Researcher: The target is a Roadblock/LAMTOR2 domain-containing protein from a Myxococcales bacterium.

Target sequence: MTTHDRRQHRSDDPLVALHYQLATARARENLDAMVLADGSGIVVAGAGSWAVCEEIAAYAPLLAESDPAPVSTRISELRDAVLVQPLAYSDGPVFLCARGEASHAAIASTAEGIVRILRAA

Starting nanobody, numbered sequentially along the chain: QVQLQESGGGLVQAGGSLRLSCAASGSLSGLLRMGWYRQAPGKQRELVAAIGSSGFTLYANSVKGRFTISRDNAANTVYLQMNSLKPEDTAVYYCNVIIRRDLLRHSDYWGQGTQVTVSS

Backbone model:
């Protein structure tokens, strides 16, 4: 723990901390969007255009399903463009979503940060 | 506390139009989504349309191209313009709002419903 680091961007407000984590990851990976969504398809936090974040979140539970039954052209396009990683969290399903060419390592690292914020909240 | 005031339902001939409105009031901090659901006799309640804070919209496939959802954020009011109505659109239409309560929890609020009846 670096108690003298005045440039630490983490906030005491968990929602602000989540937004910052996603924005930092989006910028570092040069992504179109990065979104944390809940099981009801609601944006918890996001970086990128808010309209894009809301769309990704609305479809995230469906996109996370392992059975890729084709249901519509739009869903197929989103499945090709969006990487969805379900997160292990006790209060219900949560999905970390990235639009763009994100590395799996970057997604995993971001997921670890997200889970840490959620557990502290 | 959140209160929802619905209006605009009624009886209309097939091919006609109706406009539903729903004004939300009360403790609306954290308002995430507004929308309309419907329930026909003997069927489960289904999503008709929803609109998020960004203006992003969702529609049931059965209403795409005929119904338009819109929202006046200053008045916290959601509208559903229903054109080219069909008898199968007959249902009770419910206004719904979703408000963030906690980081991963939100509350759903529902109107009392308004009847839409489309005659052949």
């Amino acid at each position: 723990m670096t108690t003298h680091d005045r440039r630490q961007h983490r906030s005491d407000d968990p929602l602000v901390a989540l937004h910052y984590q996603l924005a930092t990851a989006r910028a570092r990976e040069n992504l179109d969007a990065m979104v944390l969504a809940d099981g009801s398809g609601i944006v918890v936090a996001g970086a990128g255009s808010w309209a894009v974040c809301e769309e990704i979140a609305a479809y995230a539970p469906l996109l996370a399903e392992s059975d890729p039954a084709p249901v519509s052209t739009r869903i197929s396009e989103l499945r090709d463009a969006v990487l969805v990683q379900p997160l292990a969290y006790s209060d219900g399903p949560v999905f970390l979503c990235a639009r763009g060419e994100a590395s799996h390592a970057a997604i995993a690292s971001t997921a670890e940060g997200i889970v840490r914020i959620l557990r502290a909240a | 506390q959140v209160q929802l005031q619905e209006s605009g339902g009624g009886l209309v001939q097939a091919g006609g139009s109706l406009r539903l409105s729903c004004a939300a009031s009360g403790s609306l901090s954290g308002l995430l989504r507004m929308g309309w659901y419907r329930q026909a006799p003997g069927k489960q309640r289904e999503l008709v349309a929803a609109i998020g804070s960004s203006g992003f919209t969702l529609y049931a496939n059965s209403v795409k191209g005929r119904f338009t959802i819109s929202r006046d954020n200053a008045a916290n009011t959601v509208y559903l313009q229903m054109n080219s109505l069909k008898p199968e659109d007959t249902a009770v239409y419910y206004c719904n709002v979703i408000i963030r309560r906690d980081l991963l929890r939100h509350s759903d609020y529902w109107g009392q419903g308004t009847q839409v009846t489309v005659s052949s």

Modeller: All structures and binding outcomes here are computed rather than measured.

Researcher: What happens with M34E in the nanobody's CDR1 together with S107T in CDR3?

Modeller: The pair is expected to enhance affinity, and this mutant becomes the reference. Neither position holds a steady target contact before or after, and the binder's L58 loses its packing against the target's A58. The contacts don't explain the gain, and neither replacement can be credited alone.

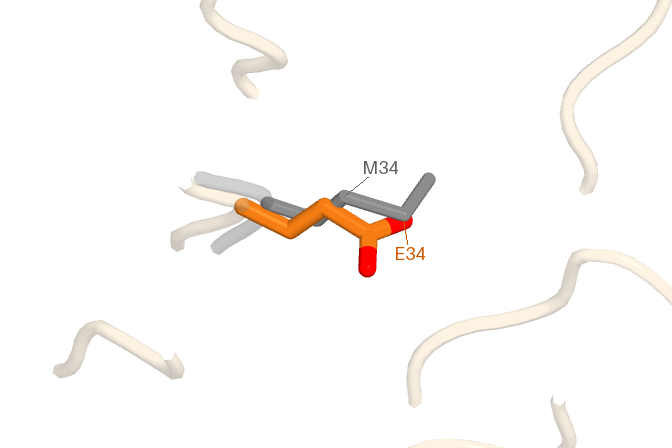
M34E, with no target residue near enough to draw; close-ups show old side chains in gray, new ones in orange and target residues in blue. These views use one predicted model apiece and draw its polar contacts as dashes; some don't hold up in repeat predictions, and the text doesn't count them.

Researcher: How about L32P in CDR1 with S53T in CDR2?

Modeller: Together they are expected to reduce affinity, so neither is kept. Proline rests against the target's I42, as leucine does. Threonine keeps serine's hydrogen bonds to the target's W50 and E54 and adds another to E54, while the binder's H106 switches its hydrogen bond from the target's D38 to S40. Proline may strain the loop, but this mutant cannot separate the two effects.

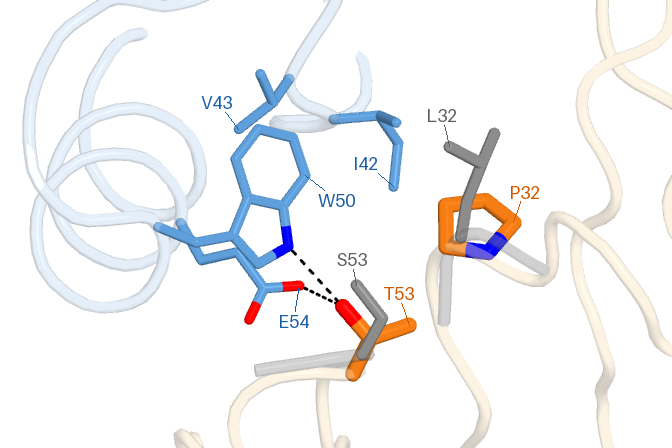
L32P and S53T near target residues I42, V43, W50 and E54.

Researcher: And F56N, in CDR2?

Modeller: That is expected to reduce affinity sharply. Phenylalanine lies against the target's helical E54 and E55, whereas asparagine touches W50 and the pose shifts. The binder's R33 gains a salt bridge to E54, but it and L32 both leave the target's I42, and the binder's S53 loses its bond to W50. The broad ring seems to help hold the nanobody in position.

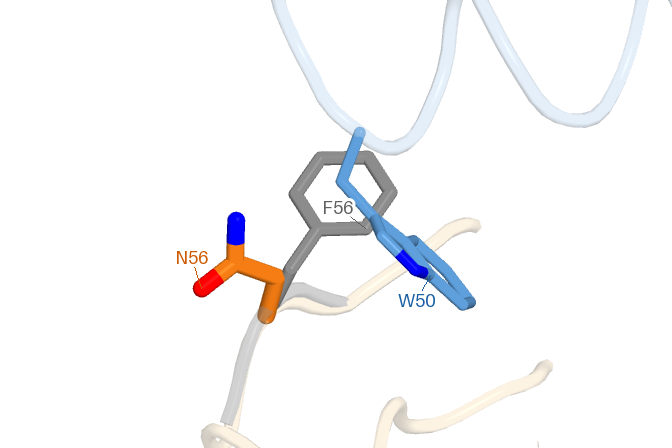
F56N beside the target's W50, with the old binder laid onto the new pose.

Researcher: What does H106K do in CDR3?

Modeller: It is expected to enhance affinity, giving a new reference. Histidine hydrogen-bonds to the target's D38 and packs against I42. Lysine keeps that packing, forms a salt bridge with D38 and adds a hydrogen bond to the target's S40. Its full positive charge probably suits the aspartate better than a mostly neutral histidine does.

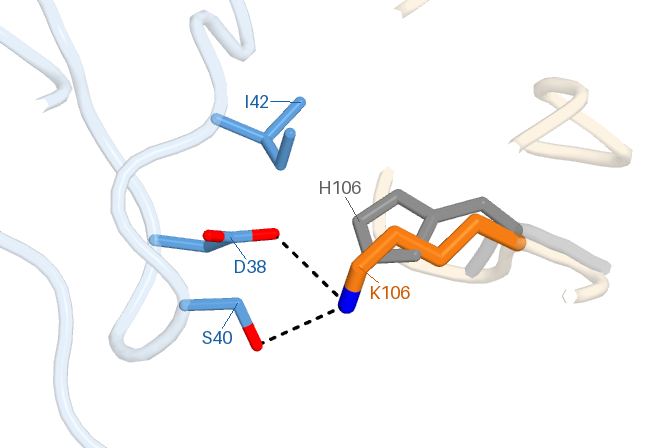
H106K with target residues D38, S40 and I42.

Researcher: What about F56R?

Modeller: A large reduction in affinity is expected. In the reference, phenylalanine covers the target's E54, E55 and A58; with arginine, no reliable binding arrangement emerges. Although glutamates are nearby, a flexible positive side chain apparently cannot substitute for the flat, nonpolar ring.

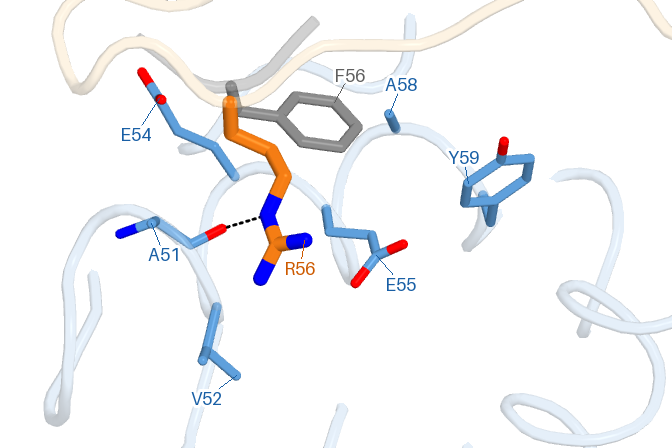
F56R with target residues including E54, E55, A58 and Y59.

Researcher: Suppose F56I is combined with I98G in CDR3?

Modeller: This combination is expected to reduce affinity greatly. It removes the ring from the target helix and a side chain that only grazes the target's I42, and the model can no longer place the binder confidently. Isoleucine may cover the helix poorly, or glycine may loosen CDR3; either could be responsible.

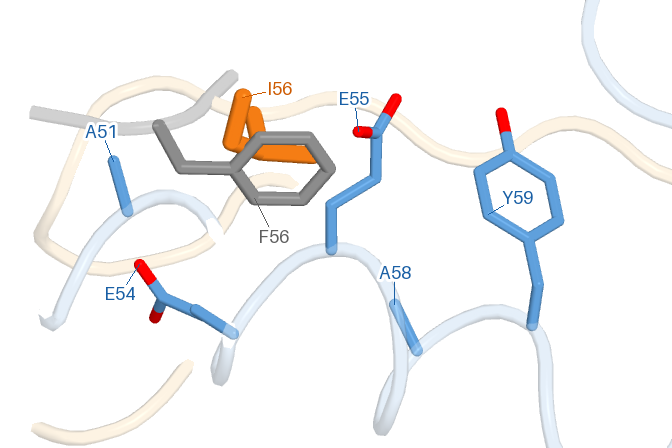
F56I with target residues A51, E54, E55, A58 and Y59.

Researcher: How does L58F in CDR2 fare?

Modeller: It is expected to reduce affinity substantially. Both leucine and phenylalanine sit against the target's Y59, so the contacts offer no clear explanation. The larger, stiffer ring may simply fit less well.

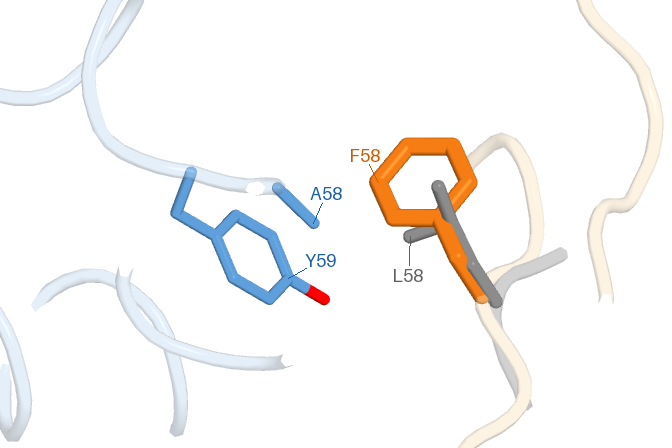
L58F beside the target's A58 and Y59.

Researcher: And S53H?

Modeller: Reduced affinity is expected. The backbone hydrogen bond to the target's E54 survives, but histidine merely leans on the target's W50, where serine forms a hydrogen bond. That suggests a small hydroxyl is worth more here than added bulk.

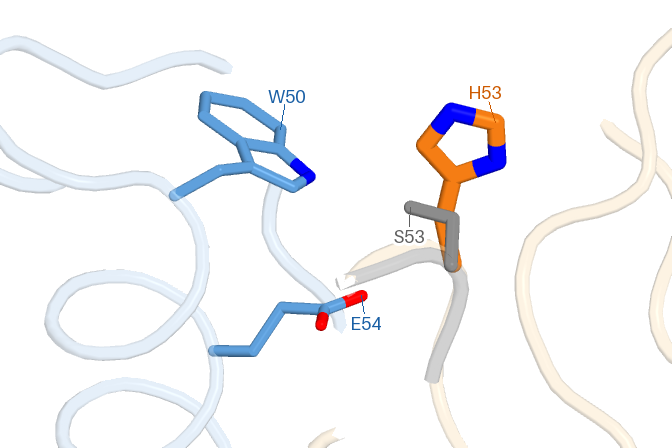
S53H with the target's W50 and E54.

Researcher: What about S53T alone?

Modeller: This replacement is expected to enhance affinity and joins the reference. Threonine retains both the hydrogen bond to the target's W50 and the backbone bond to E54. With contacts unchanged, one possibility is that its methyl group steadies the hydroxyl's orientation. The result also points toward L32P as the liability in the earlier pair, although that reference lacked K106.

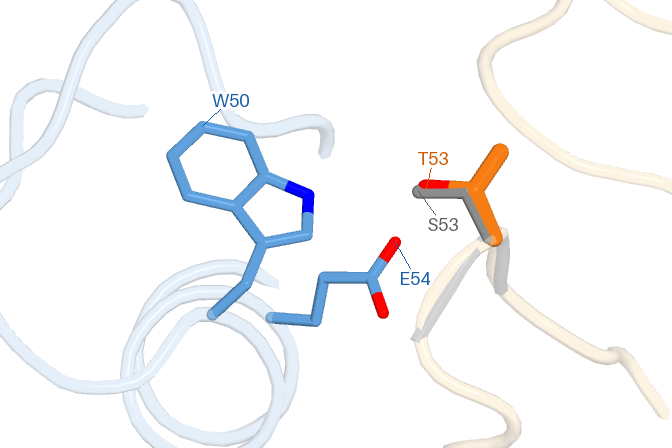
S53T with the target's W50 and E54.

Researcher: What follows from K106V?

Modeller: Affinity is expected to fall steeply. Valine has no lasting target contact, giving up the salt bridge to D38, the hydrogen bond to S40 and the packing against I42. It is presumably too short and nonpolar for this site, and an extra bond from the binder's T53 to the target's E54 does not compensate.

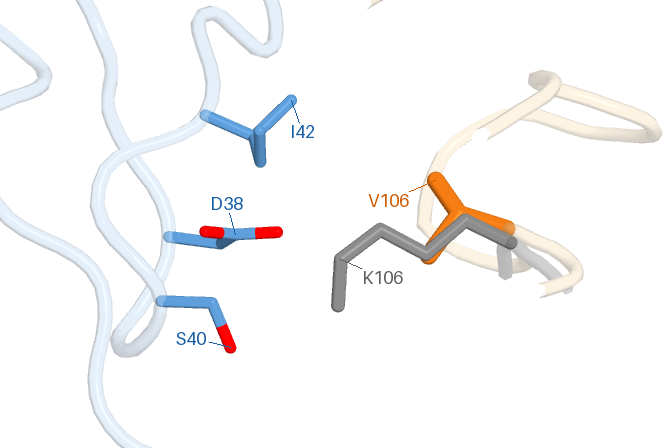
K106V with target residues D38, S40 and I42.

Researcher: And S29F, in CDR1?

Modeller: It is expected to leave affinity about unchanged, so serine stays. Neither residue engages the target consistently, which probably leaves the added ring nothing to contribute.

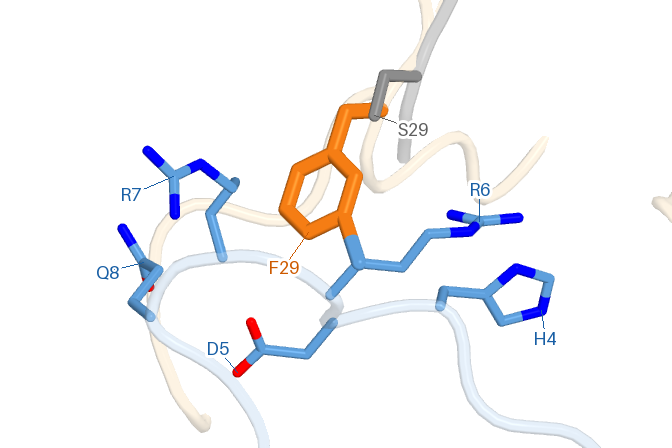
S29F near target residues H4 through Q8.

Researcher: What about F56Y with R100F in CDR3?

Modeller: The two are expected to reduce affinity markedly. Tyrosine keeps contact with the target's E55 and hydrogen-bonds to Y59, but loses the packing against E54 and A58. Arginine lies along the target's L15 and hydrogen-bonds to the V44 backbone, while phenylalanine cannot make that bond and only brushes L15. The binder's L103 also loses the target's L15 and L18. Both loops lose contacts, so the cost cannot be assigned to one replacement.

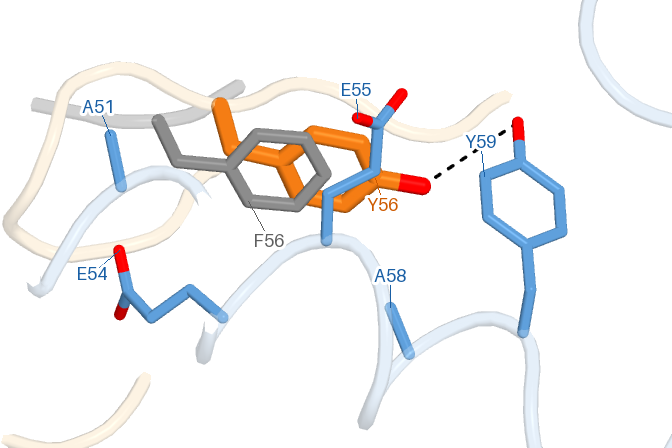
F56Y with target residues A51, E54, E55, A58 and Y59.

Researcher: And G52H with F56N, both in CDR2?

Modeller: Here affinity is expected to drop greatly. In the reference, glycine just skims the target's E54 and phenylalanine covers the helix; the mutant has no dependable pose. F56N alone carries a large predicted cost, so histidine's own effect is unknown.

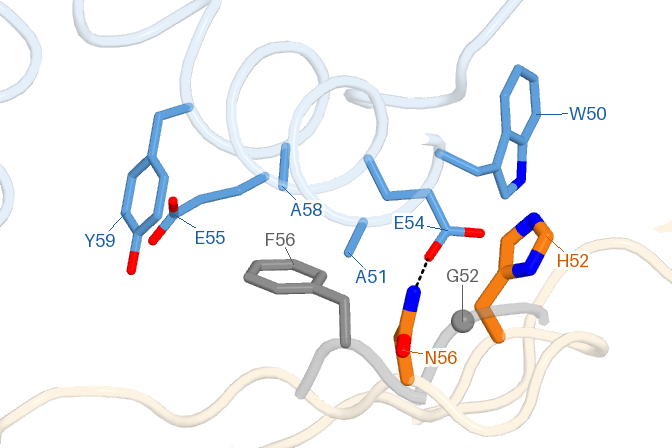
G52H and F56N with target residues including W50, E54, E55 and A58.

Researcher: What does L58F do now that the reference carries T53?

Modeller: It is again expected to reduce affinity, though less severely. The ring contacts the target's Y59 as leucine does, and the binder's T53 gains a hydrogen bond to the target's E54. The contacts still don't account for the loss, but both backgrounds favor leucine.

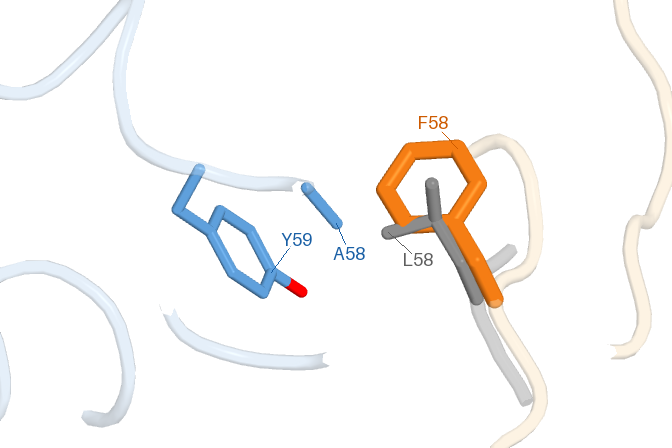
L58F next to the target's A58 and Y59.

Researcher: How about L104I in CDR3?

Modeller: Little change in affinity is expected, and leucine is retained. Isoleucine still meets the target's V44 and Y89 but loses L118, while the binder's R105 gains a salt bridge with the target's D91. These changes may offset each other.

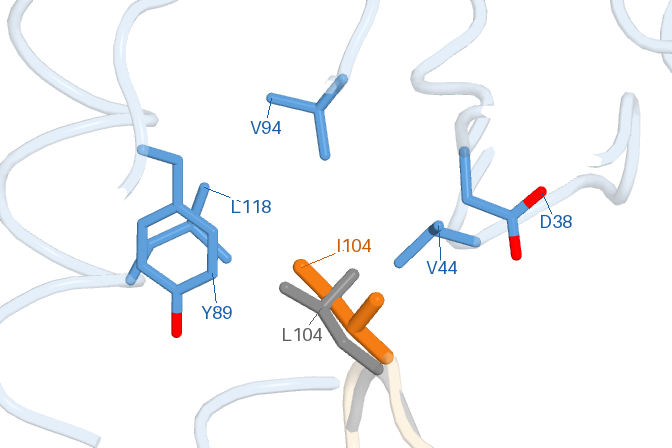
L104I with target residues including V44, Y89 and L118.

Researcher: And T53P?

Modeller: Proline is expected to reduce affinity. With neither a hydroxyl nor a backbone NH, it loses the hydrogen bonds to the target's W50 and E54 and scarcely reaches E54. That probably outweighs a new bond from the binder's R33 to the backbone of the target's G41.

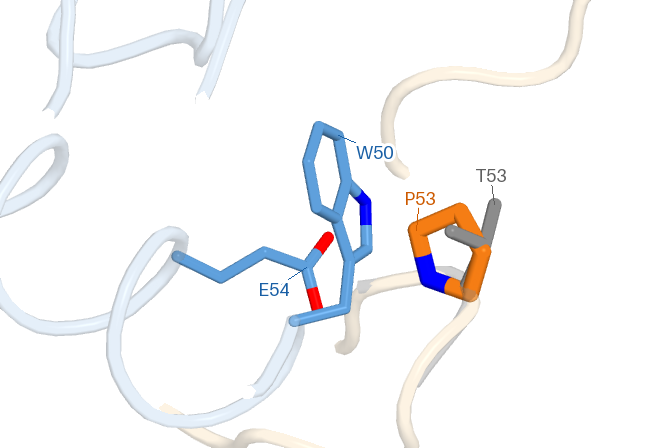
T53P with the target's W50 and E54.

Researcher: Which design comes out best overall?

Modeller: The one carrying M34E, S53T, H106K and S107T. It has a confidently modelled interface and is expected to enhance affinity greatly over the start.

Final sequence: QVQLQESGGGLVQAGGSLRLSCAASGSLSGLLREGWYRQAPGKQRELVAAIGTSGFTLYANSVKGRFTISRDNAANTVYLQMNSLKPEDTAVYYCNVIIRRDLLRKTDYWGQGTQVTVSS

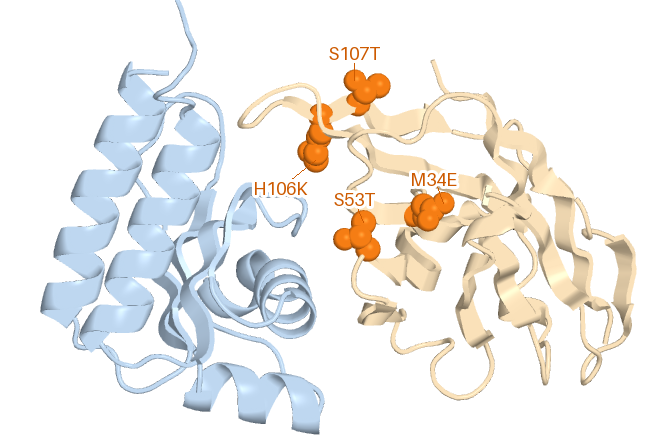
The final complex, with the target pale blue, the binder pale orange and side chains that differ from the start as orange spheres.

Researcher: What does this target want from a binder?

Modeller: Against the helix bearing the target's W50 and E54, the predictions favor a small hydroxyl side chain at binder position 53, preferably threonine, with phenylalanine at 56 and leucine at 58. The binder's S54, never varied, also hydrogen-bonds to that glutamate.

In CDR3, they favor a long, positive lysine at 106, reaching the target's D38 and S40. The binder's L103 covers the target's P14, L15, L18 and L118, and position 104 accepts leucine or isoleucine against the target's V44 and Y89. The binder's R100 bonds to the V44 backbone, and its L32 and R33 rest on the target's I42, though none of these three is tested alone.

The predictions argue against replacing the binder's F56, putting an aromatic ring at 58, using histidine or proline at 53, or placing a short, nonpolar side chain at 106.